Editing a nanobody against a helix-turn-helix protein

The target is a helix-turn-helix family protein from Gammaproteobacteria.

Target sequence: MTPLRSIRMRRKLSLAVVAEAAGTDAGNLSRIETGKQRTTPQLAESLSAYFGNEISELQILYPERFSEKNDSKNSLNEKA

Starting nanobody, numbered sequentially along the chain: QVQLQESGGGLVQAGGSLRLSCAASGITGSFLAAAWYRQTPGKQRERIAIIYRGYPARYVDSVKGRFTISRDDAKNTMYLQMNSLIPEDTAVYYCNLHTIDGGKFGSFWGRGTQVTVSS

Every structure and every effect on binding described here is a computed prediction, not a measurement.

1. The starting nanobody is the first reference, and Y55D/R58F alters its CDR2. Binder Tyr55 lies against target Arg38, Pro41, Leu61 and Tyr62 and hydrogen-bonds to the Thr39 backbone, while binder Arg58 touches target Pro41 and forms a salt bridge with Glu45. Provided both edits are present, the binder's hold is predicted to loosen greatly, so neither is kept. No reliable bound arrangement emerges. Losing either the ring or the salt bridge could be responsible.

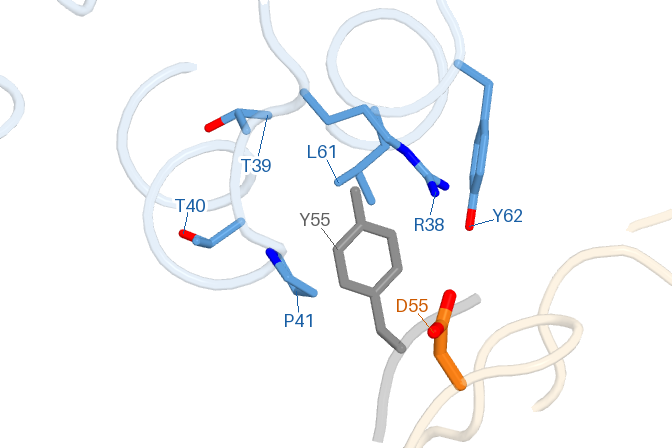
The Y55D edit, with the old side chain in gray, the new one in orange, and target residues including Arg38, Pro41, Leu61 and Tyr62 in blue. Throughout, dashed lines are the polar contacts of just the one model drawn; the text follows the consensus of the predictions, so the two can differ.

2. Y52I/R53I places two isoleucines in CDR2. Binder Tyr52 contacts target Pro41, Glu57, Leu58 and Leu61 and hydrogen-bonds to Glu45 and Glu57. Binder Arg53 meets target Tyr62 through packing and a backbone hydrogen bond. This variant's predicted binding is far weaker than that of the reference, which stands. Its placement is uncertain. Isoleucine cannot supply tyrosine's side-chain hydrogen bonds, a plausible cause, although the two edits are not separated here.

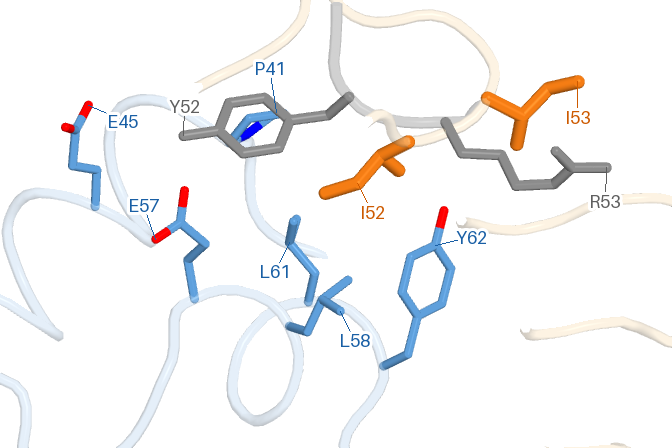
Y52I/R53I beside target Pro41, Glu45, Glu57, Leu58, Leu61 and Tyr62.

3. Y55D/I100L replaces the binder's ring beside target Pro41 and Leu61 with aspartate and reshapes CDR3 Ile100, which touches target Arg65. Predicted binding with this pair worsens sharply, and the reference is retained. The new contacts cannot be assigned. Suspicion falls on Y55D, shared with variant 1, since a charge is costly to bury against nonpolar side chains.

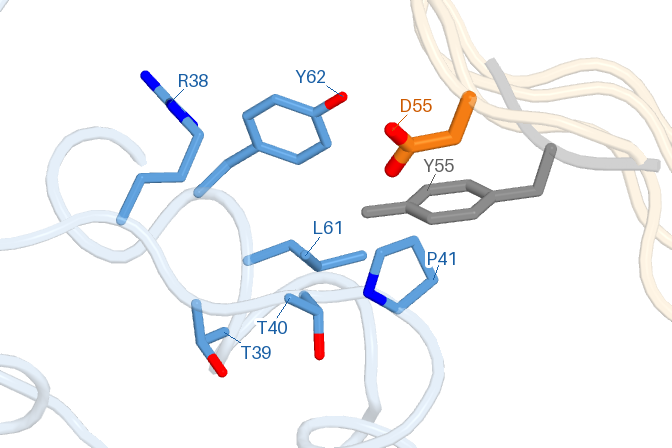
Y55D with target Arg38, Thr39, Pro41, Leu61 and Tyr62.

4. Y55A/K104A trims the same binder tyrosine to a methyl group, along with CDR3 Lys104, which has no lasting contact with the target. With both alanines present, the hold is expected to loosen greatly, and the pair is discarded. The nanobody finds no dependable position. Because alanine is uncharged, the result suggests that losing the ring is harmful in itself, though K104A may contribute.

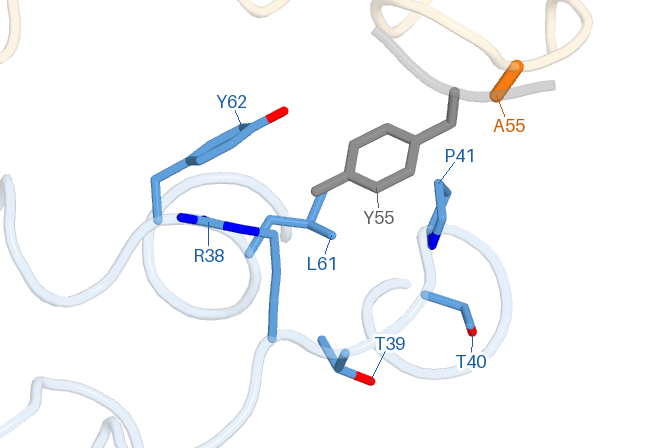
Y55A with target Arg38, Pro41, Leu61 and Tyr62.

5. F105A shortens Phe105 in CDR3, whose ring rests against target Phe66. The variant's computed binding is stronger than that of the reference, and it becomes the new reference. Ala105 still touches target Phe66. In this design binder Ile100 also reaches Phe66, and binder Leu32 meets target Leu58 and Phe66 as well as Tyr62. A smaller side chain may let the neighboring binder residues settle around the target's ring.

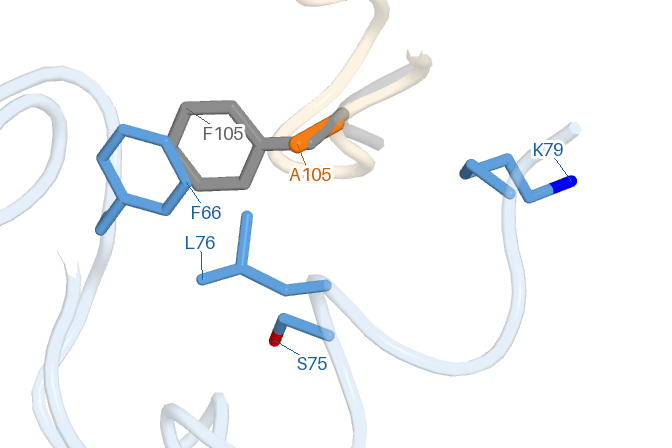
F105A with target Phe66, Ser75, Leu76 and Lys79.

6. Y52L/F108Y exchanges binder Tyr52, the hydrogen-bond partner of target Glu45 and Glu57, for leucine, and adds a hydroxyl to CDR3 Phe108, which makes no persistent target contact. Modelled binding with these edits worsens severely, so the F105A design remains the reference. No trustworthy complex is obtained. Position 52 is the likelier cause, given its place in the interface.

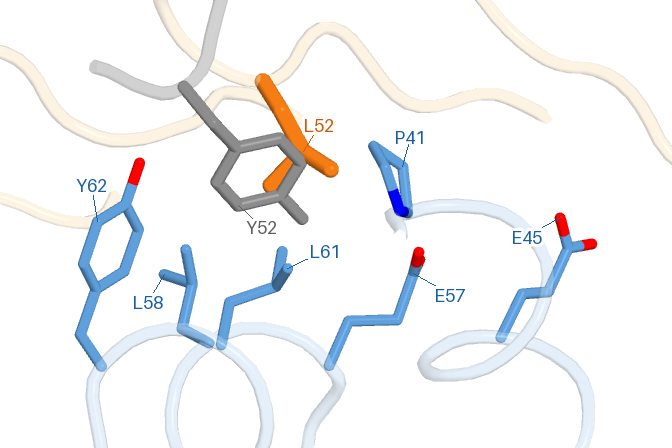
Y52L with target Pro41, Glu45, Glu57, Leu58 and Leu61.

7. Y52L alone removes the binder's ring from target Pro41, Leu58 and Leu61, and its hydroxyl from the glutamates. Provided this edit is present, the predicted hold loosens greatly, and it is not kept. The bound geometry is again unresolved. Y52L is thus sufficient for a loss like that of variant 6. Hydrophobic character is apparently not enough here, since leucine lacks tyrosine's reach, flat face and ability to hydrogen-bond.

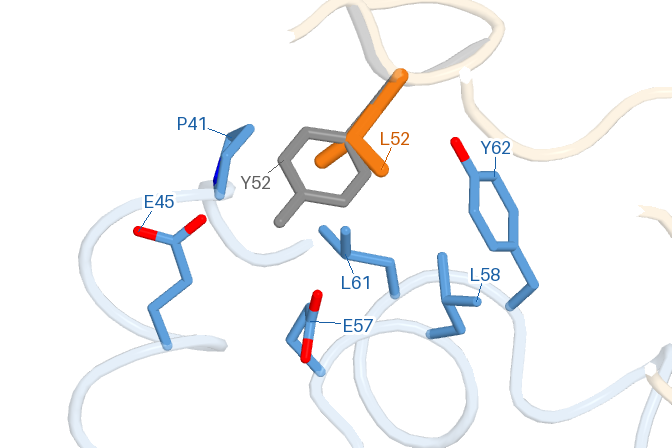
Y52L among target Glu45, Glu57, Leu58, Leu61 and Tyr62.

8. S107A removes the hydroxyl of CDR3 Ser107, which has no stable contact with the target. This variant's predicted binding is weaker than that of the reference, so serine stays. Ala107 makes no stable contact either, and the interface contacts do not explain the loss.

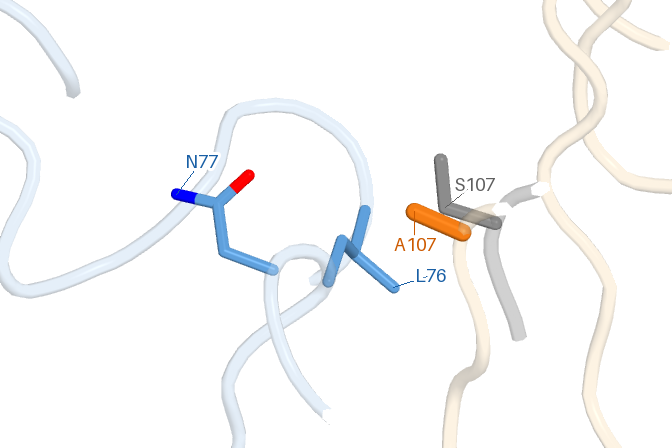
S107A with target Leu76 and Asn77.

9. I100R/G103L enlarges two CDR3 residues. Ile100 lies against target Arg65 and Phe66, which Gly103 only grazes. Predicted binding with the pair holds about level, and the reference is unchanged. Arg100 keeps the same partners, while Leu103 touches target Phe66 and forms a backbone hydrogen bond with Gln59. The nanobody shifts, so that its Ala105 trades target Phe66 for Leu58 and its Arg58 leaves target Pro41. The gains and losses may simply cancel.

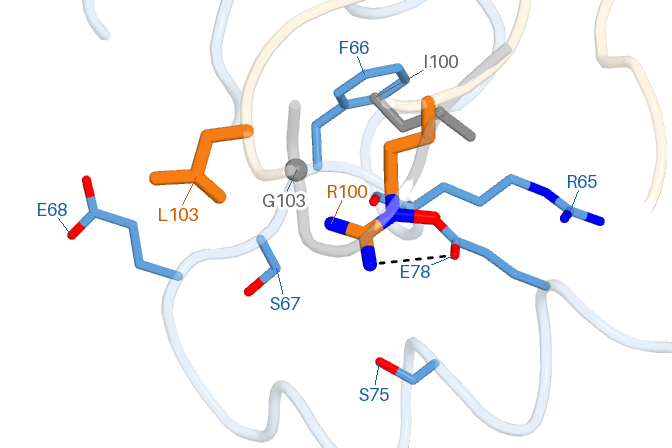
I100R/G103L with target Arg65, Phe66, Ser67 and Glu68.

10. L32M/G103T changes CDR1 Leu32, which sits against target Leu58, Tyr62 and Phe66, and CDR3 Gly103, at the fringe of target Arg65 and Phe66. With both edits present, the hold is predicted to loosen greatly, and neither is carried forward. Met32 touches target Tyr62 and Arg65 but not Leu58 or Phe66, and Thr103 has no steady partner. The binder moves, bringing its Tyr52 against target Glu45 and its Arg58 away from Pro41. Poorer nonpolar packing at position 32 could explain the loss, as could replacing a flexible glycine.

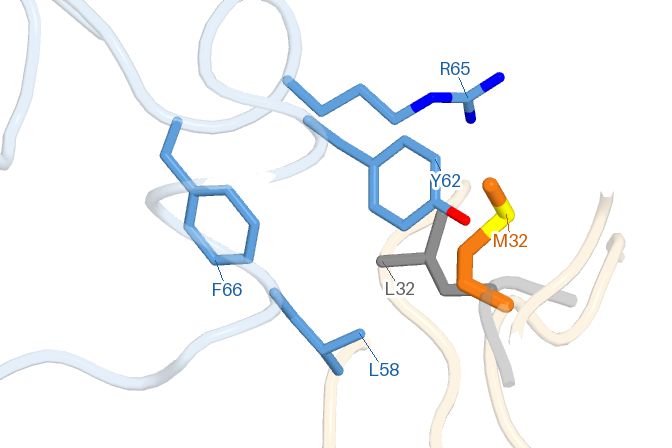
L32M with target Leu58, Tyr62, Arg65 and Phe66.

11. R53A/Y55F removes a charge and a hydroxyl from CDR2. Binder Arg53 touches target Tyr62 and lies near the similarly charged Arg65. In the reference, binder Tyr55 hydrogen-bonds to target Arg38 and the Thr39 backbone, in addition to its ring contacts. The variant's computed binding is stronger than that of the reference, and both edits join F105A in the new reference. Ala53 preserves the backbone hydrogen bond to target Tyr62. Phe55 stays against target Arg38, Pro41 and Leu61 but gives up the hydrogen bonds and the Tyr62 contact, while binder Tyr52 gains packing against target Glu45. Relief of charge repulsion is a plausible benefit, and the hydroxyl at 55 appears dispensable, but neither edit can be credited alone.

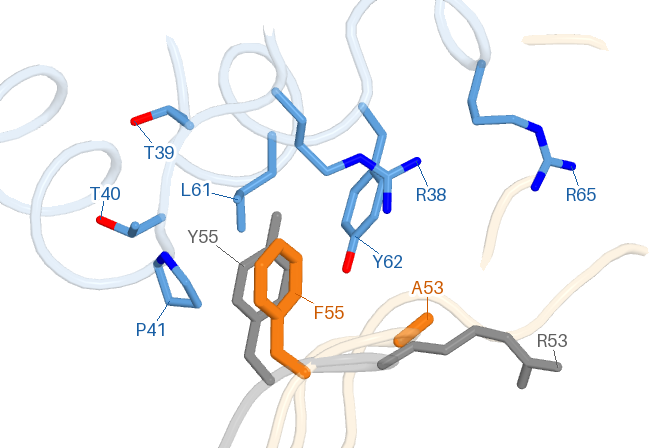
R53A/Y55F with target Arg38, Thr39, Pro41, Leu61, Tyr62 and Arg65.

12. F55E puts glutamate where the binder's phenyl ring meets target Arg38, Pro41 and Leu61. Predicted binding with F55E worsens drastically, so Phe55 stays. No convincing docking remains. Although glutamate could in principle pair with Arg38, this patch seems to need a broad nonpolar face, a reading that also fits the aspartate and alanine variants.

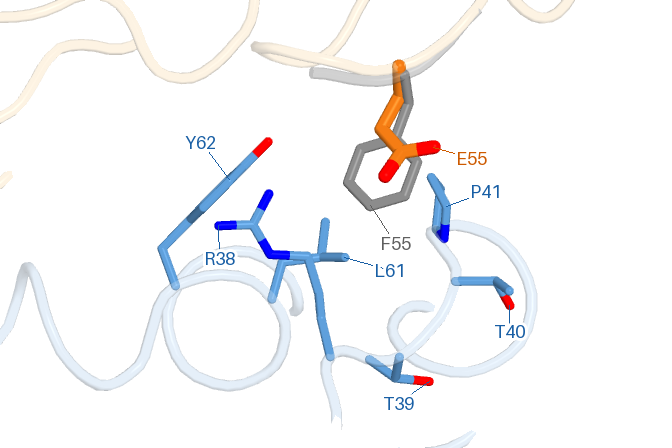
F55E with target Arg38, Pro41, Leu61 and Tyr62.

13. F31I/G102E alters Phe31 in CDR1 and Gly102 in CDR3, neither of which consistently touches the target. Provided these edits are present, the hold is expected to stay about the same, and the reference stands. Ile31 and Glu102 likewise find no regular partner, which probably explains why they are tolerated.

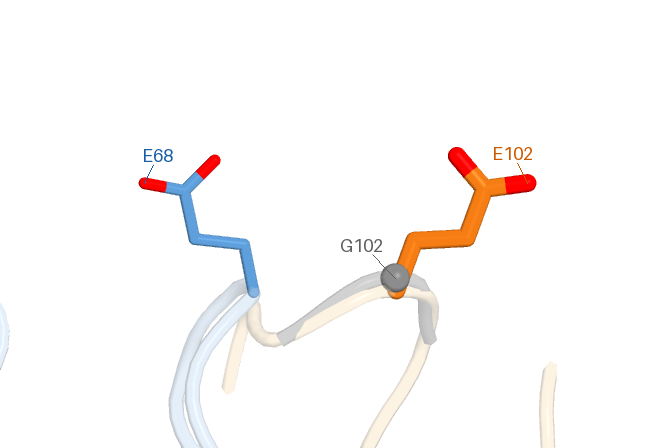
G102E with target Glu68.

14. S30R/I100V lengthens CDR1 Ser30, which just brushes target Arg65, and shortens CDR3 Ile100, which contacts Arg65 and Phe66. This variant's predicted binding is on par with that of the reference, and it is not adopted. Val100 retains both partners, and binder Ala53 gains packing against target Tyr62. Arg30 now rests against target Arg65, where repulsion between like charges may offset the added contact.

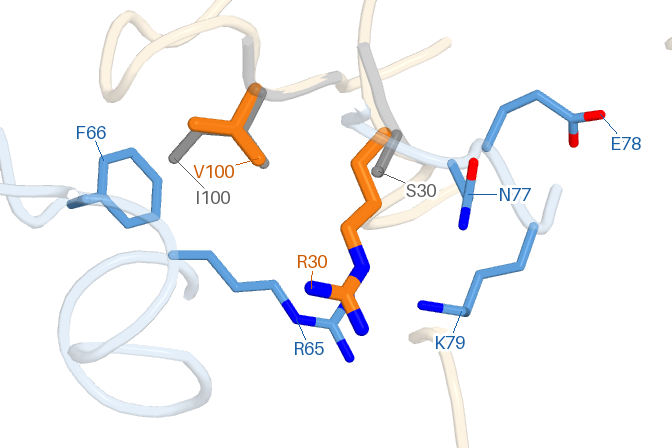
S30R/I100V with target Arg65, Phe66, Asn77, Glu78 and Lys79.

15. Y52Q substitutes an amide for binder Tyr52, which lies among target Pro41, Glu45, Glu57, Leu58 and Leu61 and hydrogen-bonds to the glutamates. Modelled binding with Y52Q worsens greatly, and the reference is retained. The variant cannot be placed with confidence. Glutamine can donate hydrogen bonds, but it presumably cannot replace the ring's packing.

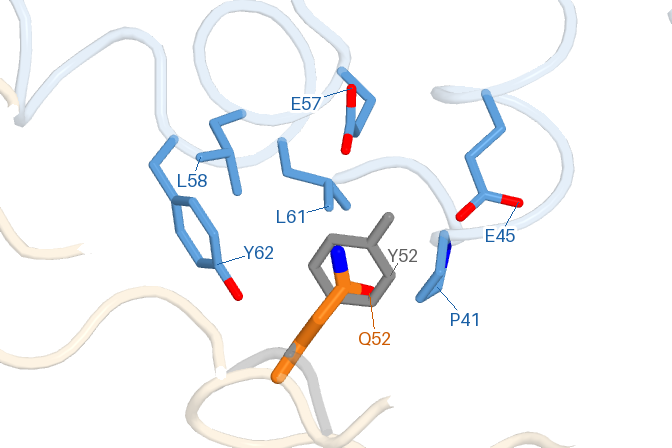
Y52Q with target Pro41, Glu45, Glu57, Leu58 and Leu61.

16. L32Q/Y52T makes binder position 32 polar beside target Leu58, Tyr62 and Phe66, and replaces the tyrosine bonded to target Glu45 and Glu57 with threonine. With both present, the predicted hold loosens severely, and the pair is dropped. There is no well-defined complex to inspect. Threonine is probably too short to span the tyrosine's site, and any further cost of Gln32 cannot be separated.

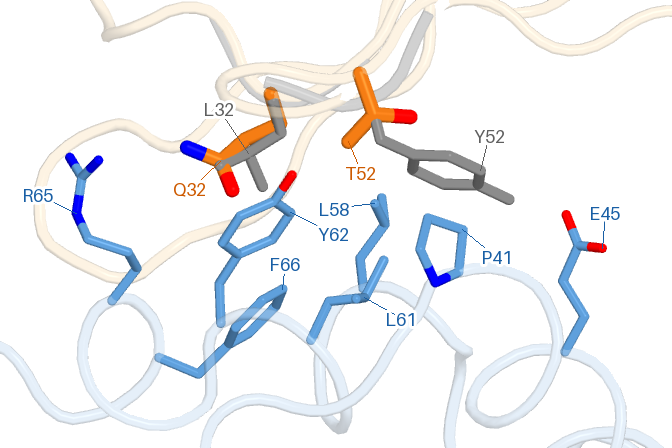
L32Q/Y52T with target Pro41, Glu45, Leu58, Leu61, Tyr62 and Phe66.

17. Y52E introduces a carboxylate where binder Tyr52 hydrogen-bonds to target Glu45 and Glu57. The variant's computed binding is far weaker than that of the reference, which stays in place. Its contacts are undetermined. Repulsion among the acids may contribute, but neutral replacements also fare badly, so loss of the tyrosine is the simpler explanation.

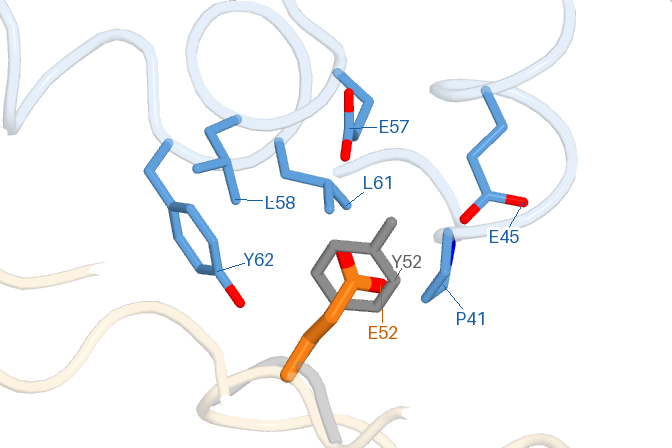
Y52E with target Pro41, Glu45, Glu57, Leu58 and Leu61.

The best design overall is variant 11, which carries R53A/Y55F/F105A. Its interface is modelled with confidence, and its predicted binding is far better than that of the starting nanobody.

Final sequence: QVQLQESGGGLVQAGGSLRLSCAASGITGSFLAAAWYRQTPGKQRERIAIIYAGFPARYVDSVKGRFTISRDDAKNTMYLQMNSLIPEDTAVYYCNLHTIDGGKAGSFWGRGTQVTVSS

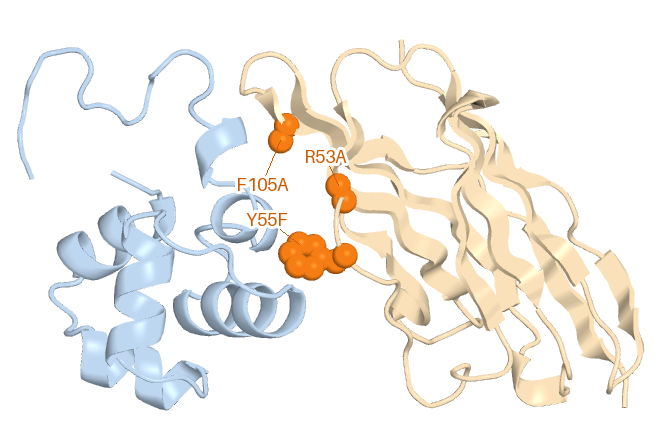
The final complex, with the target in pale blue, the binder in pale orange, and the side chains changed by R53A/Y55F/F105A as orange spheres.

Against this target, the predictions favor an interface built on two aromatic residues in CDR2. Binder position 52 calls for tyrosine, with its ring against target Pro41, Leu58 and Leu61 and hydrogen bonds to Glu45 and Glu57. Position 55 calls for a ring over target Arg38, Pro41 and Leu61, and phenylalanine suffices. Around them, the best design retains salt bridges from binder Arg47 and Arg58 to target Glu45, binder His98 against target Leu58, and binder Leu32 against target Leu58, Tyr62 and Phe66, although none of these is tested alone.

The predictions also favor a small side chain at binder position 105, beside target Phe66, and alanine at 53 when paired with Phe55. Position 100 is more permissive, accepting valine or arginine in the combinations tried. The changes to avoid are aliphatic, polar or acidic replacements for Tyr52, small or acidic residues at 55, the L32M/G103T pair, and alanine at 107, which lowers predicted binding even though that position has no lasting contact with the target.